Designing a minibinder against the pathogenicity locus protein of Alphaproteobacteria

Target sequence: MKLPLHDDERRALRGARVRLGDVADLGADALGQATGIAPARCAELTALARFQRLGSVGPSLAADLWRLGYADVENLCGENPAQMYTQFCELVGQRVDPCVEDVFRCAVAQAQNPELPEEQRQWWFWTPMRGQARVDEASPGR

Starting binder sequence: MDEKKKELLKRFKKKLRERLKELGYEKLVEAPDEEYEYESFVEDAEYIVEELAGDHKDAFKEIGLKRLSKAEFKKMVKEVYEEIKKEE

Folding the sequences together gives this model.
Amino acid sequence: MKLPLHDDERRALRGARVRLGDVADLGADALGQATGIAPARCAELTALARFQRLGSVGPSLAADLWRLGYADVENLCGENPAQMYTQFCELVGQRVDPCVEDVFRCAVAQAQNPELPEEQRQWWFWTPMRGQARVDEASPGR
Amino acid sequence: MDEKKKELLKRFKKKLRERLKELGYEKLVEAPDEEYEYESFVEDAEYIVEELAGDHKDAFKEIGLKRLSKAEFKKMVKEVYEEIKKEE
Repeated sequence: MKLPLHDDERRALRGARVRLGDVADLGADALGQATGIAPARCAELTALARFQRLGSVGPSLAADLWRLGYADVENLCGENPAQMYTQFCELVGQRVDPCVEDVFRCAVAQAQNPELPEEQRQWWFWTPMRGQARVDEASPGR
Repeated sequence: MDEKKKELLKRFKKKLRERLKELGYEKLVEAPDEEYEYESFVEDAEYIVEELAGDHKDAFKEIGLKRLSKAEFKKMVKEVYEEIKKEE
């Protein structure tokens, strides 16, 4: 797991004895109290760390979710991955790789079911569902 | 080991040390927190190596090397840590 920390933020985490792996569990308020990093930045770093706990979600995809306005994993519940993809393409001003929708779908499925089997935490599991409006409670397999 | 590779790695190690000191590792925390300090040191070294590999990508290509191996990285980080520790 990687966070897009500036040098002063890296020094602040070290000084506070905060490991990168601790950020998701601490939460934004405790991170800010421990490190002195601004509240809005703590919210961003916490969200990025929590998103990267999801299978198939790396640092880049976590940043994409943040740019779309998602502040926590819970905010993904009930979202439409096809719409997330369209909105993201509009946000960046060009068509991005369609597998980004598959990763969004994987992330939404994991937010809705924390006990999702490992096979379904892989983004390519969701490629056949591409274009569908929602990740419903029904199983995505055949 | 080829002499160009040795020279590249020596310069890379020097840059790594400089960057770690900029992040505050010129003075290392000792026991009982030494294990935590080393883990933090390794995490920050990983980020710096990515920076430096980007800055030196052409030099790596010239010697037929795409990036540091895991073993080379671990050895370099440990050497830098012990060198800084001895300076204090």

Every structure and outcome here is computed with a structural model, so the effects are plausible predictions that no measurement has checked.

What happens with Y47E? In the starting design, our first parent, Y47 on the binder's second helix rests against the target's R10.

Prediction: The modelled interaction gets much weaker, and the binder has no reliable placement. Glutamate might seem a natural partner for arginine, but it probably cannot replace the broad surface that a ring offers.

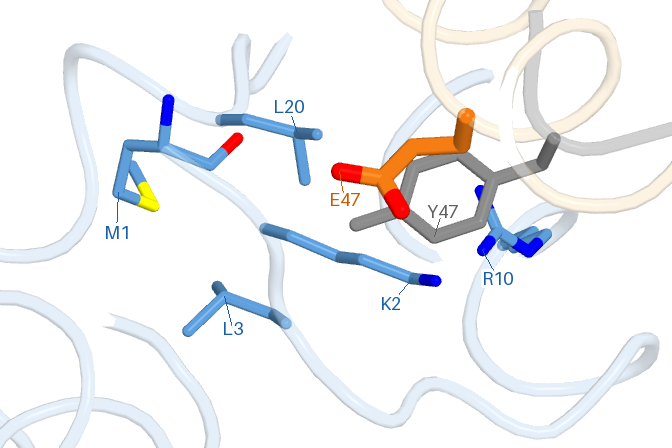
Y47E near the target's K2, R10 and L20, with the old side chain in gray, the new one in orange and target residues in blue. Throughout, dashed lines are the polar contacts of just the one model drawn; the text follows the consensus of the predictions, so the two can differ.

How does E37L+D44W fare? Both acids lie on the binder's second helix, where E37 forms a salt bridge with the target's R14 and D44 forms one with its R10.

Prediction: Predicted binding is far weaker, with no dependable structure of the complex. Two hydrophobic side chains leave the arginines without those negative partners, although this trial cannot say which loss matters more.

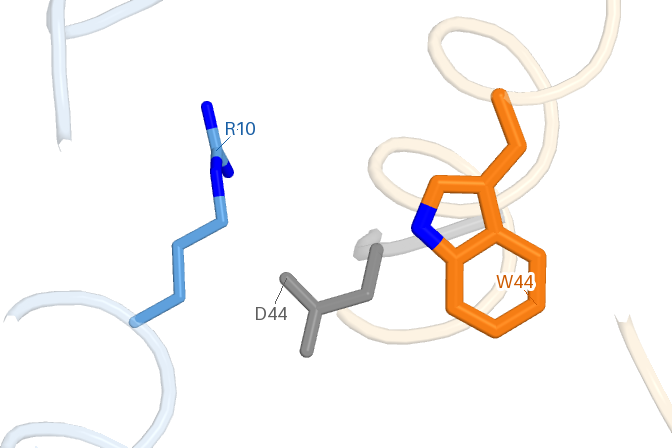
D44W overlaid on the parent's pose, beside the target's R10.

What about E37Q alone, which puts an amide of similar size in place of the acid paired with the target's R14?

Prediction: The edit is predicted to be strongly deleterious, leaving the binder's position uncertain. Glutamine keeps the reach and can still make hydrogen bonds, so the missing charge is the likely cause.

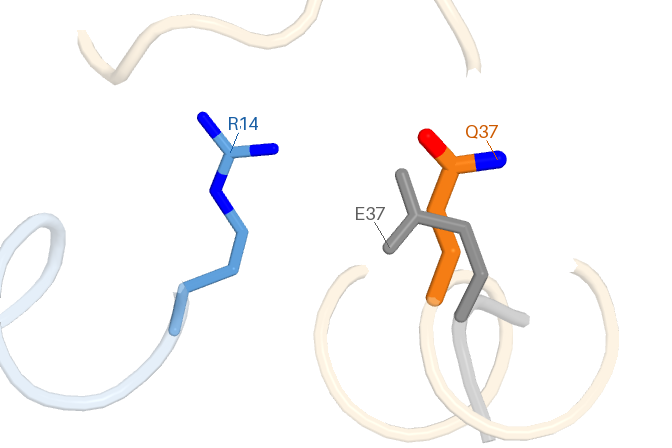
E37Q beside the target's R14.

What does E22K do? E22, on the binder's first helix, sits near the like-charged D7 of the target and has a backbone hydrogen bond with the target's R11.

Prediction: The modelled interaction becomes much weaker, and no convincing arrangement emerges. The contacts do not explain this, since lysine should relieve the repulsion from D7. Perhaps added positive charge is unwelcome near so many target arginines.

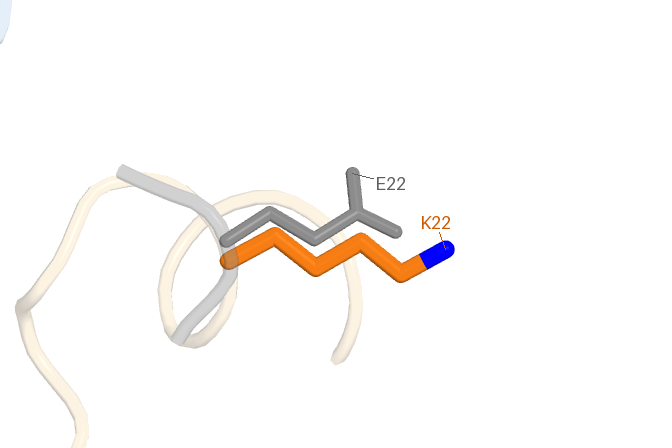
E22K, with no target residue close enough to be drawn.

Where does K27E+E37I lead? The binder's loop residue K27 has a backbone hydrogen bond with the target's R14, the arginine that E37 pairs with.

Prediction: Predicted binding is weaker, and the placement is again unreliable. Isoleucine cannot keep the salt bridge. The drop is smaller than with E37Q, and the new acid at 27 may compensate in part, but neither edit is tested alone.

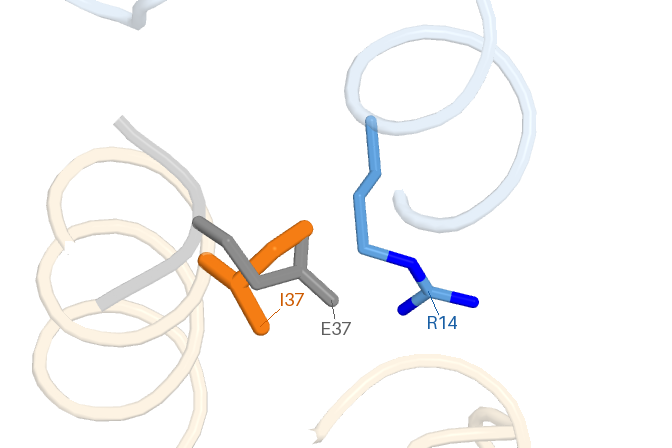
E37I beside the target's R14.

Suppose the charge facing the target's R14 is reversed, with E37K. What follows?

Prediction: This is predicted to be highly deleterious, and the model cannot place the binder with confidence. An attraction to R14 has presumably become a repulsion.

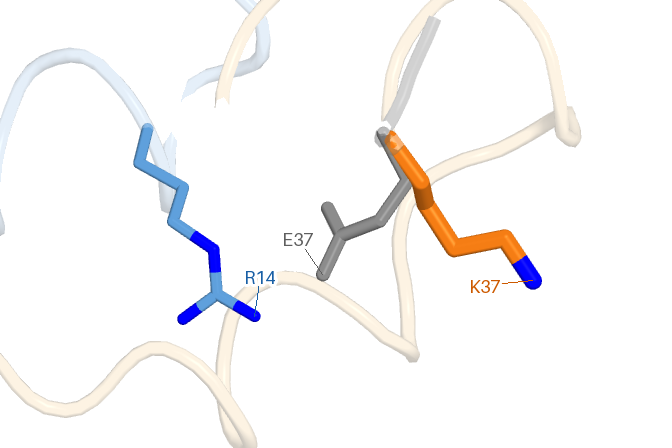
E37K overlaid on the parent's pose, next to the target's R14.

How does the binder respond to D44N, which turns the aspartate bridging to the target's R10 into its amide?

Prediction: The modelled interaction gets far weaker, with no trustworthy pose. Asparagine has nearly the same shape as aspartate, which suggests that R10 needs the negative charge itself.

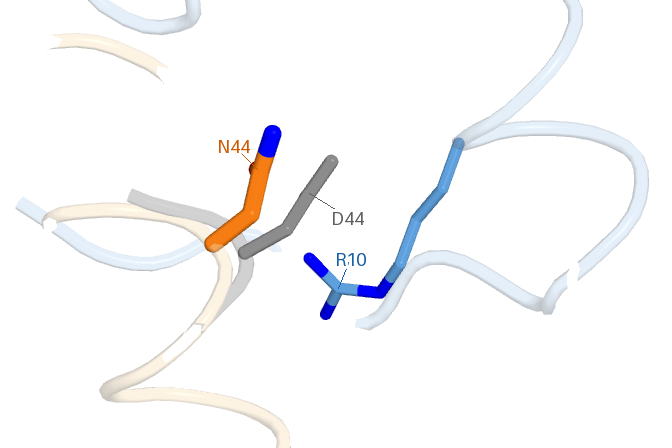
D44N overlaid on the parent's pose, next to the target's R10.

What comes of E37Y+V80I? E37 has its salt bridge with the target's R14, while V80, on the binder's third helix, has no lasting contact with the target.

Prediction: Much weaker binding is predicted, and the complex is poorly defined. A ring can lie against arginine but cannot balance its charge. Given the single edits at 37, that position is the likelier cause, though V80I is not isolated.

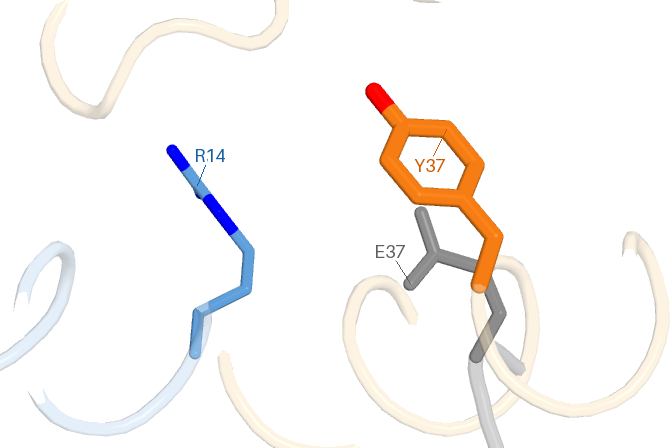
E37Y beside the target's R14.

What should we expect from V29P+E43Q? The binder's loop residue V29 only grazes the target's R17, and E43, on the second helix, brushes the target's R19 and L20.

Prediction: The pair is predicted to be strongly deleterious, with no settled binding mode. Such light contacts explain little. Proline could distort the loop and glutamine removes a negative charge, and either might be responsible.

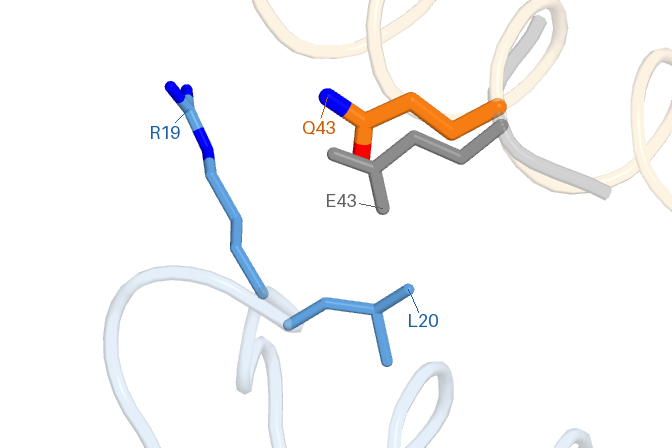
E43Q overlaid on the parent's pose, near the target's R19 and L20.

And Y47D, which puts a short acid where the binder's tyrosine leans on the target's R10?

Prediction: Predicted binding is far weaker, and the binder's placement is doubtful. Both acids tried here fare badly, suggesting that this position supplies bulk against R10, while D44 already supplies the charge.

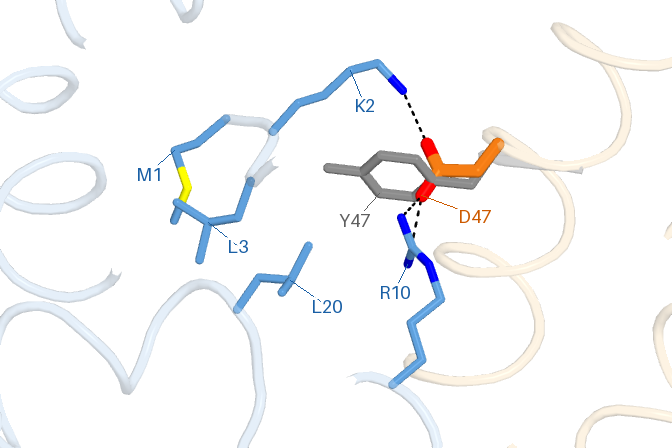
Y47D near the target's K2, R10 and L20.

What is the effect of K14E+Y36F? K14, on the binder's first helix, makes no steady contact with the target. Y36, on the second, hydrogen bonds to the backbone of the target's R17 and V18 and lies against its R17 and R19.

Prediction: The modelled interaction gets much stronger, and this design becomes the parent. F36 gives up the hydrogen bonds but nestles against the target's R14, R17, V18 and R19, and the binder's E22 is no longer close to the target's D7. Without its hydroxyl, the ring may settle more snugly. E14 makes no steady contact, yet it could help by making the binder more negative toward a positive surface. The credit cannot be divided between the edits.

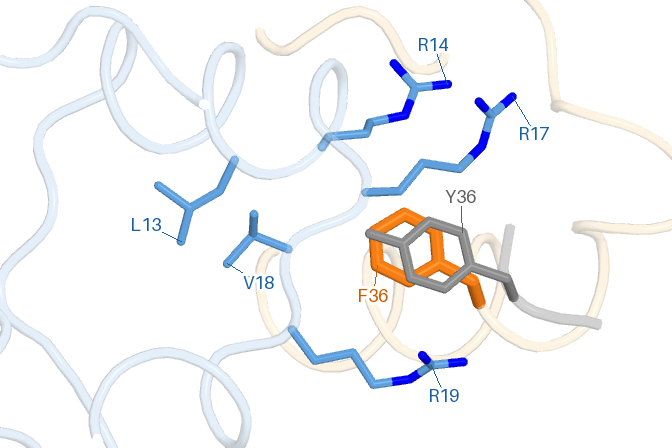
Y36F among the target's L13, R14, R17, V18 and R19.

What does K57H do to this parent? K57 belongs to the binder's second helix and has no persistent contact with the target.

Prediction: The edit is predicted to be neutral and is not kept. H57 also stays clear of the target, which probably explains the indifference. The binder's D44 loses its close packing with the target's R10, at no evident cost.

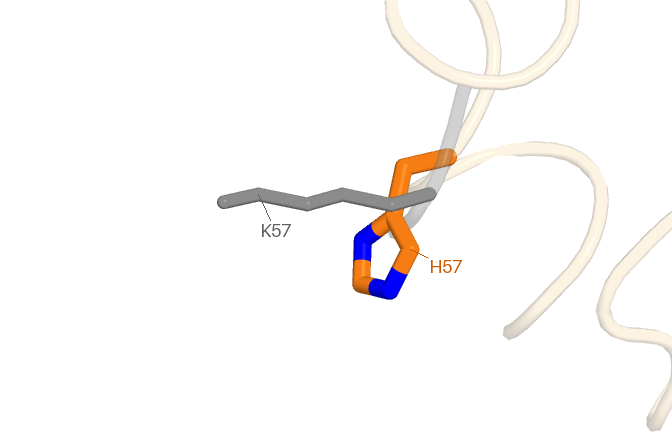
K57H, with no target residue near enough to be drawn.

What happens with D44I? In the parent, D44 both presses against the target's R10 and forms a salt bridge with it.

Prediction: The modelled interaction is much weaker, and no reliable complex is found. Isoleucine offers surface for packing but no charge, so, as with asparagine, the lost salt bridge is the likely reason.

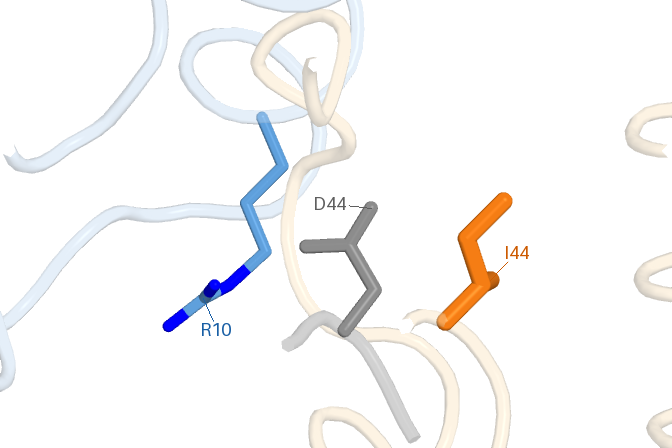
D44I overlaid on the parent's pose, beside the target's R10.

How about V29I? This valine in the binder's loop makes only glancing contact with the target's R14 and R17.

Prediction: Predicted binding is stronger, and the edit joins K14E+Y36F in the new parent. I29 now fits against both arginines. Its extra carbon probably closes a small gap while keeping valine's branched shape. Arginine has a hydrocarbon stem as well as a charged tip, so a nonpolar neighbor can suit it.

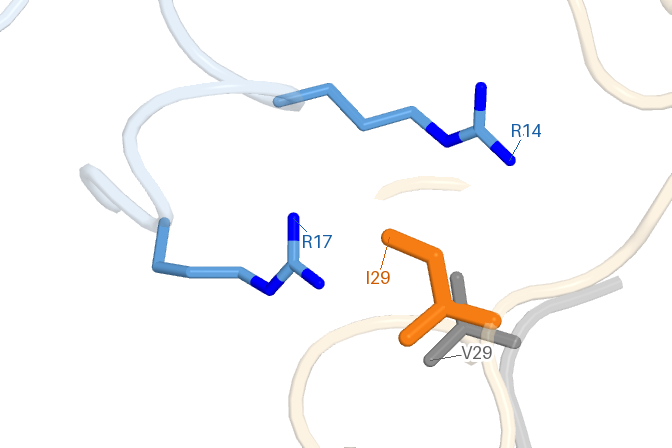
V29I beside the target's R14 and R17.

What follows from D33R+E37W? D33, in the binder's loop, forms a salt bridge with the target's R17, and E37 forms one with its R14.

Prediction: Together they are predicted to be highly deleterious, and the binder has no well-defined position. Both salt bridges are given up and a positive charge is placed by R17. Either edit could plausibly do the damage.

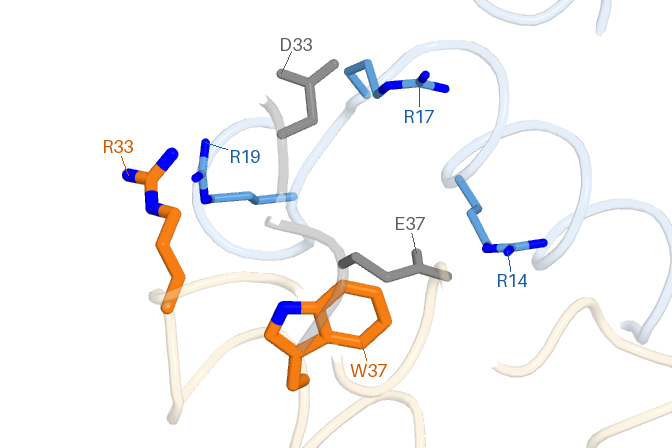
D33R+E37W overlaid on the parent's pose, near the target's R14, R17 and R19.

How does E43Q+D44G fare? The binder's E43 now rests against the target's L20, and D44 holds the target's R10 through packing and charge.

Prediction: Far weaker binding is predicted, without a credible pose. Glycine removes the partner of R10 and may loosen the helix. The other results at 44 suggest that this would be enough, so the effect of E43Q remains unknown.

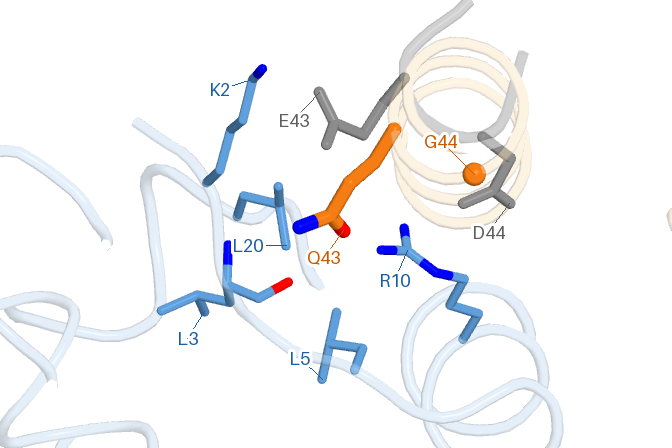
E43Q+D44G overlaid on the parent's pose, near the target's K2, R10 and L20.

What does D44N do in the present parent, where the aspartate still pairs with the target's R10 but K14E+Y36F+V29I are in place?

Prediction: Once more the modelled interaction gets much weaker and the placement is uncertain. The gains elsewhere apparently cannot make up for losing this charge.

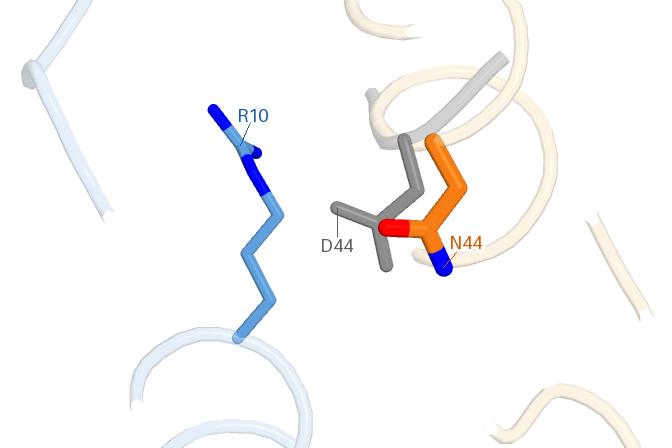
D44N overlaid on the current parent's pose, beside the target's R10.

What about D33Q alone, which replaces the loop acid bridging to the target's R17 with a longer, neutral side chain?

Prediction: The edit is predicted to be strongly deleterious. Q33 makes only faint contact with R17. The binder's I29 also loses its packing with the target's R14, and its Y47 loses a hydrogen bond to the target's D7. The salt bridge therefore seems to help seat the binder well beyond the loop.

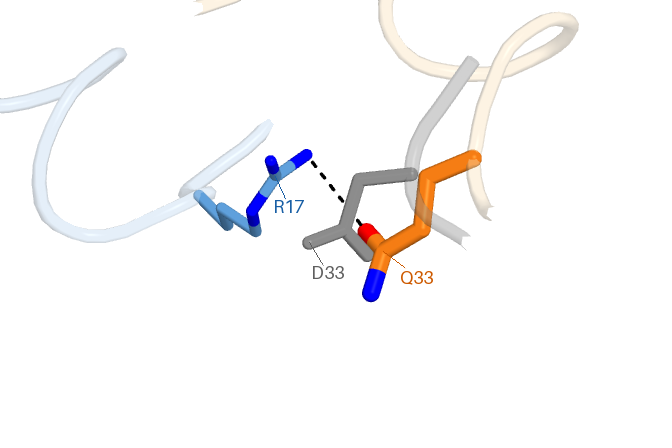
D33Q beside the target's R17.

What is the outcome of F36L? The binder's phenylalanine lies against the target's R14, R17, V18 and R19.

Prediction: Predicted binding is much weaker, and the model finds no dependable fit. Leucine is hydrophobic too, but it is smaller and not flat. This site probably needs an aromatic ring, which both tyrosine and phenylalanine provide.

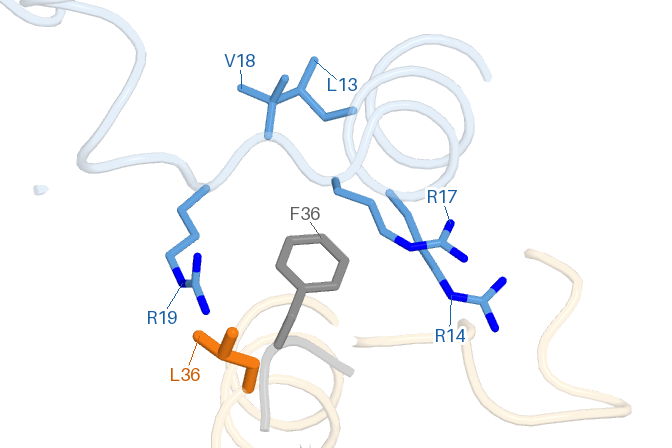
F36L overlaid on the parent's pose, among the target's L13, R14, R17, V18 and R19.

The best design overall carries K14E+Y36F+V29I. Its predicted binding is far stronger than that of the starting design, and its interface is modelled with confidence.

Final binder sequence: MDEKKKELLKRFKEKLRERLKELGYEKLIEAPDEEFEYESFVEDAEYIVEELAGDHKDAFKEIGLKRLSKAEFKKMVKEVYEEIKKEE

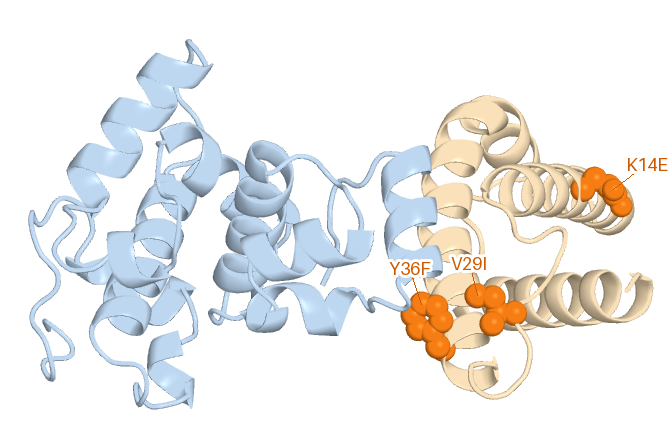
The whole final complex, with the target in pale blue, the binder in pale orange and the side chains that differ from the start as orange spheres.

So what does this target want from a binder? The site is rich in arginine, and the predictions favor meeting it with well-placed acids: the binder's D33 for the target's R17, E37 for R14 and D44 for R10. At each of these positions, a neutral amide alone is enough to weaken predicted binding sharply. Further salt bridges join the binder's E39 to the target's R19, E50 to the target's K2 and the binder's R19 to the target's D7, though no trial tests them.

Alongside the charges, the predictions favor close packing: an aromatic ring at binder position 36 against the target's R14, R17, V18 and R19, isoleucine at 29 against R14 and R17, and tyrosine at 47 against R10. Phenylalanine does best at 36, with the caveat that it arrives together with K14E.

The predictions argue against trading the key acids for neutral or positive side chains, and against lysine at 22, leucine at 36 or an acid at 47. An acid is favored where it already meets an arginine's charge, and a snug ring or nonpolar side chain where the binder lies along an arginine's flank.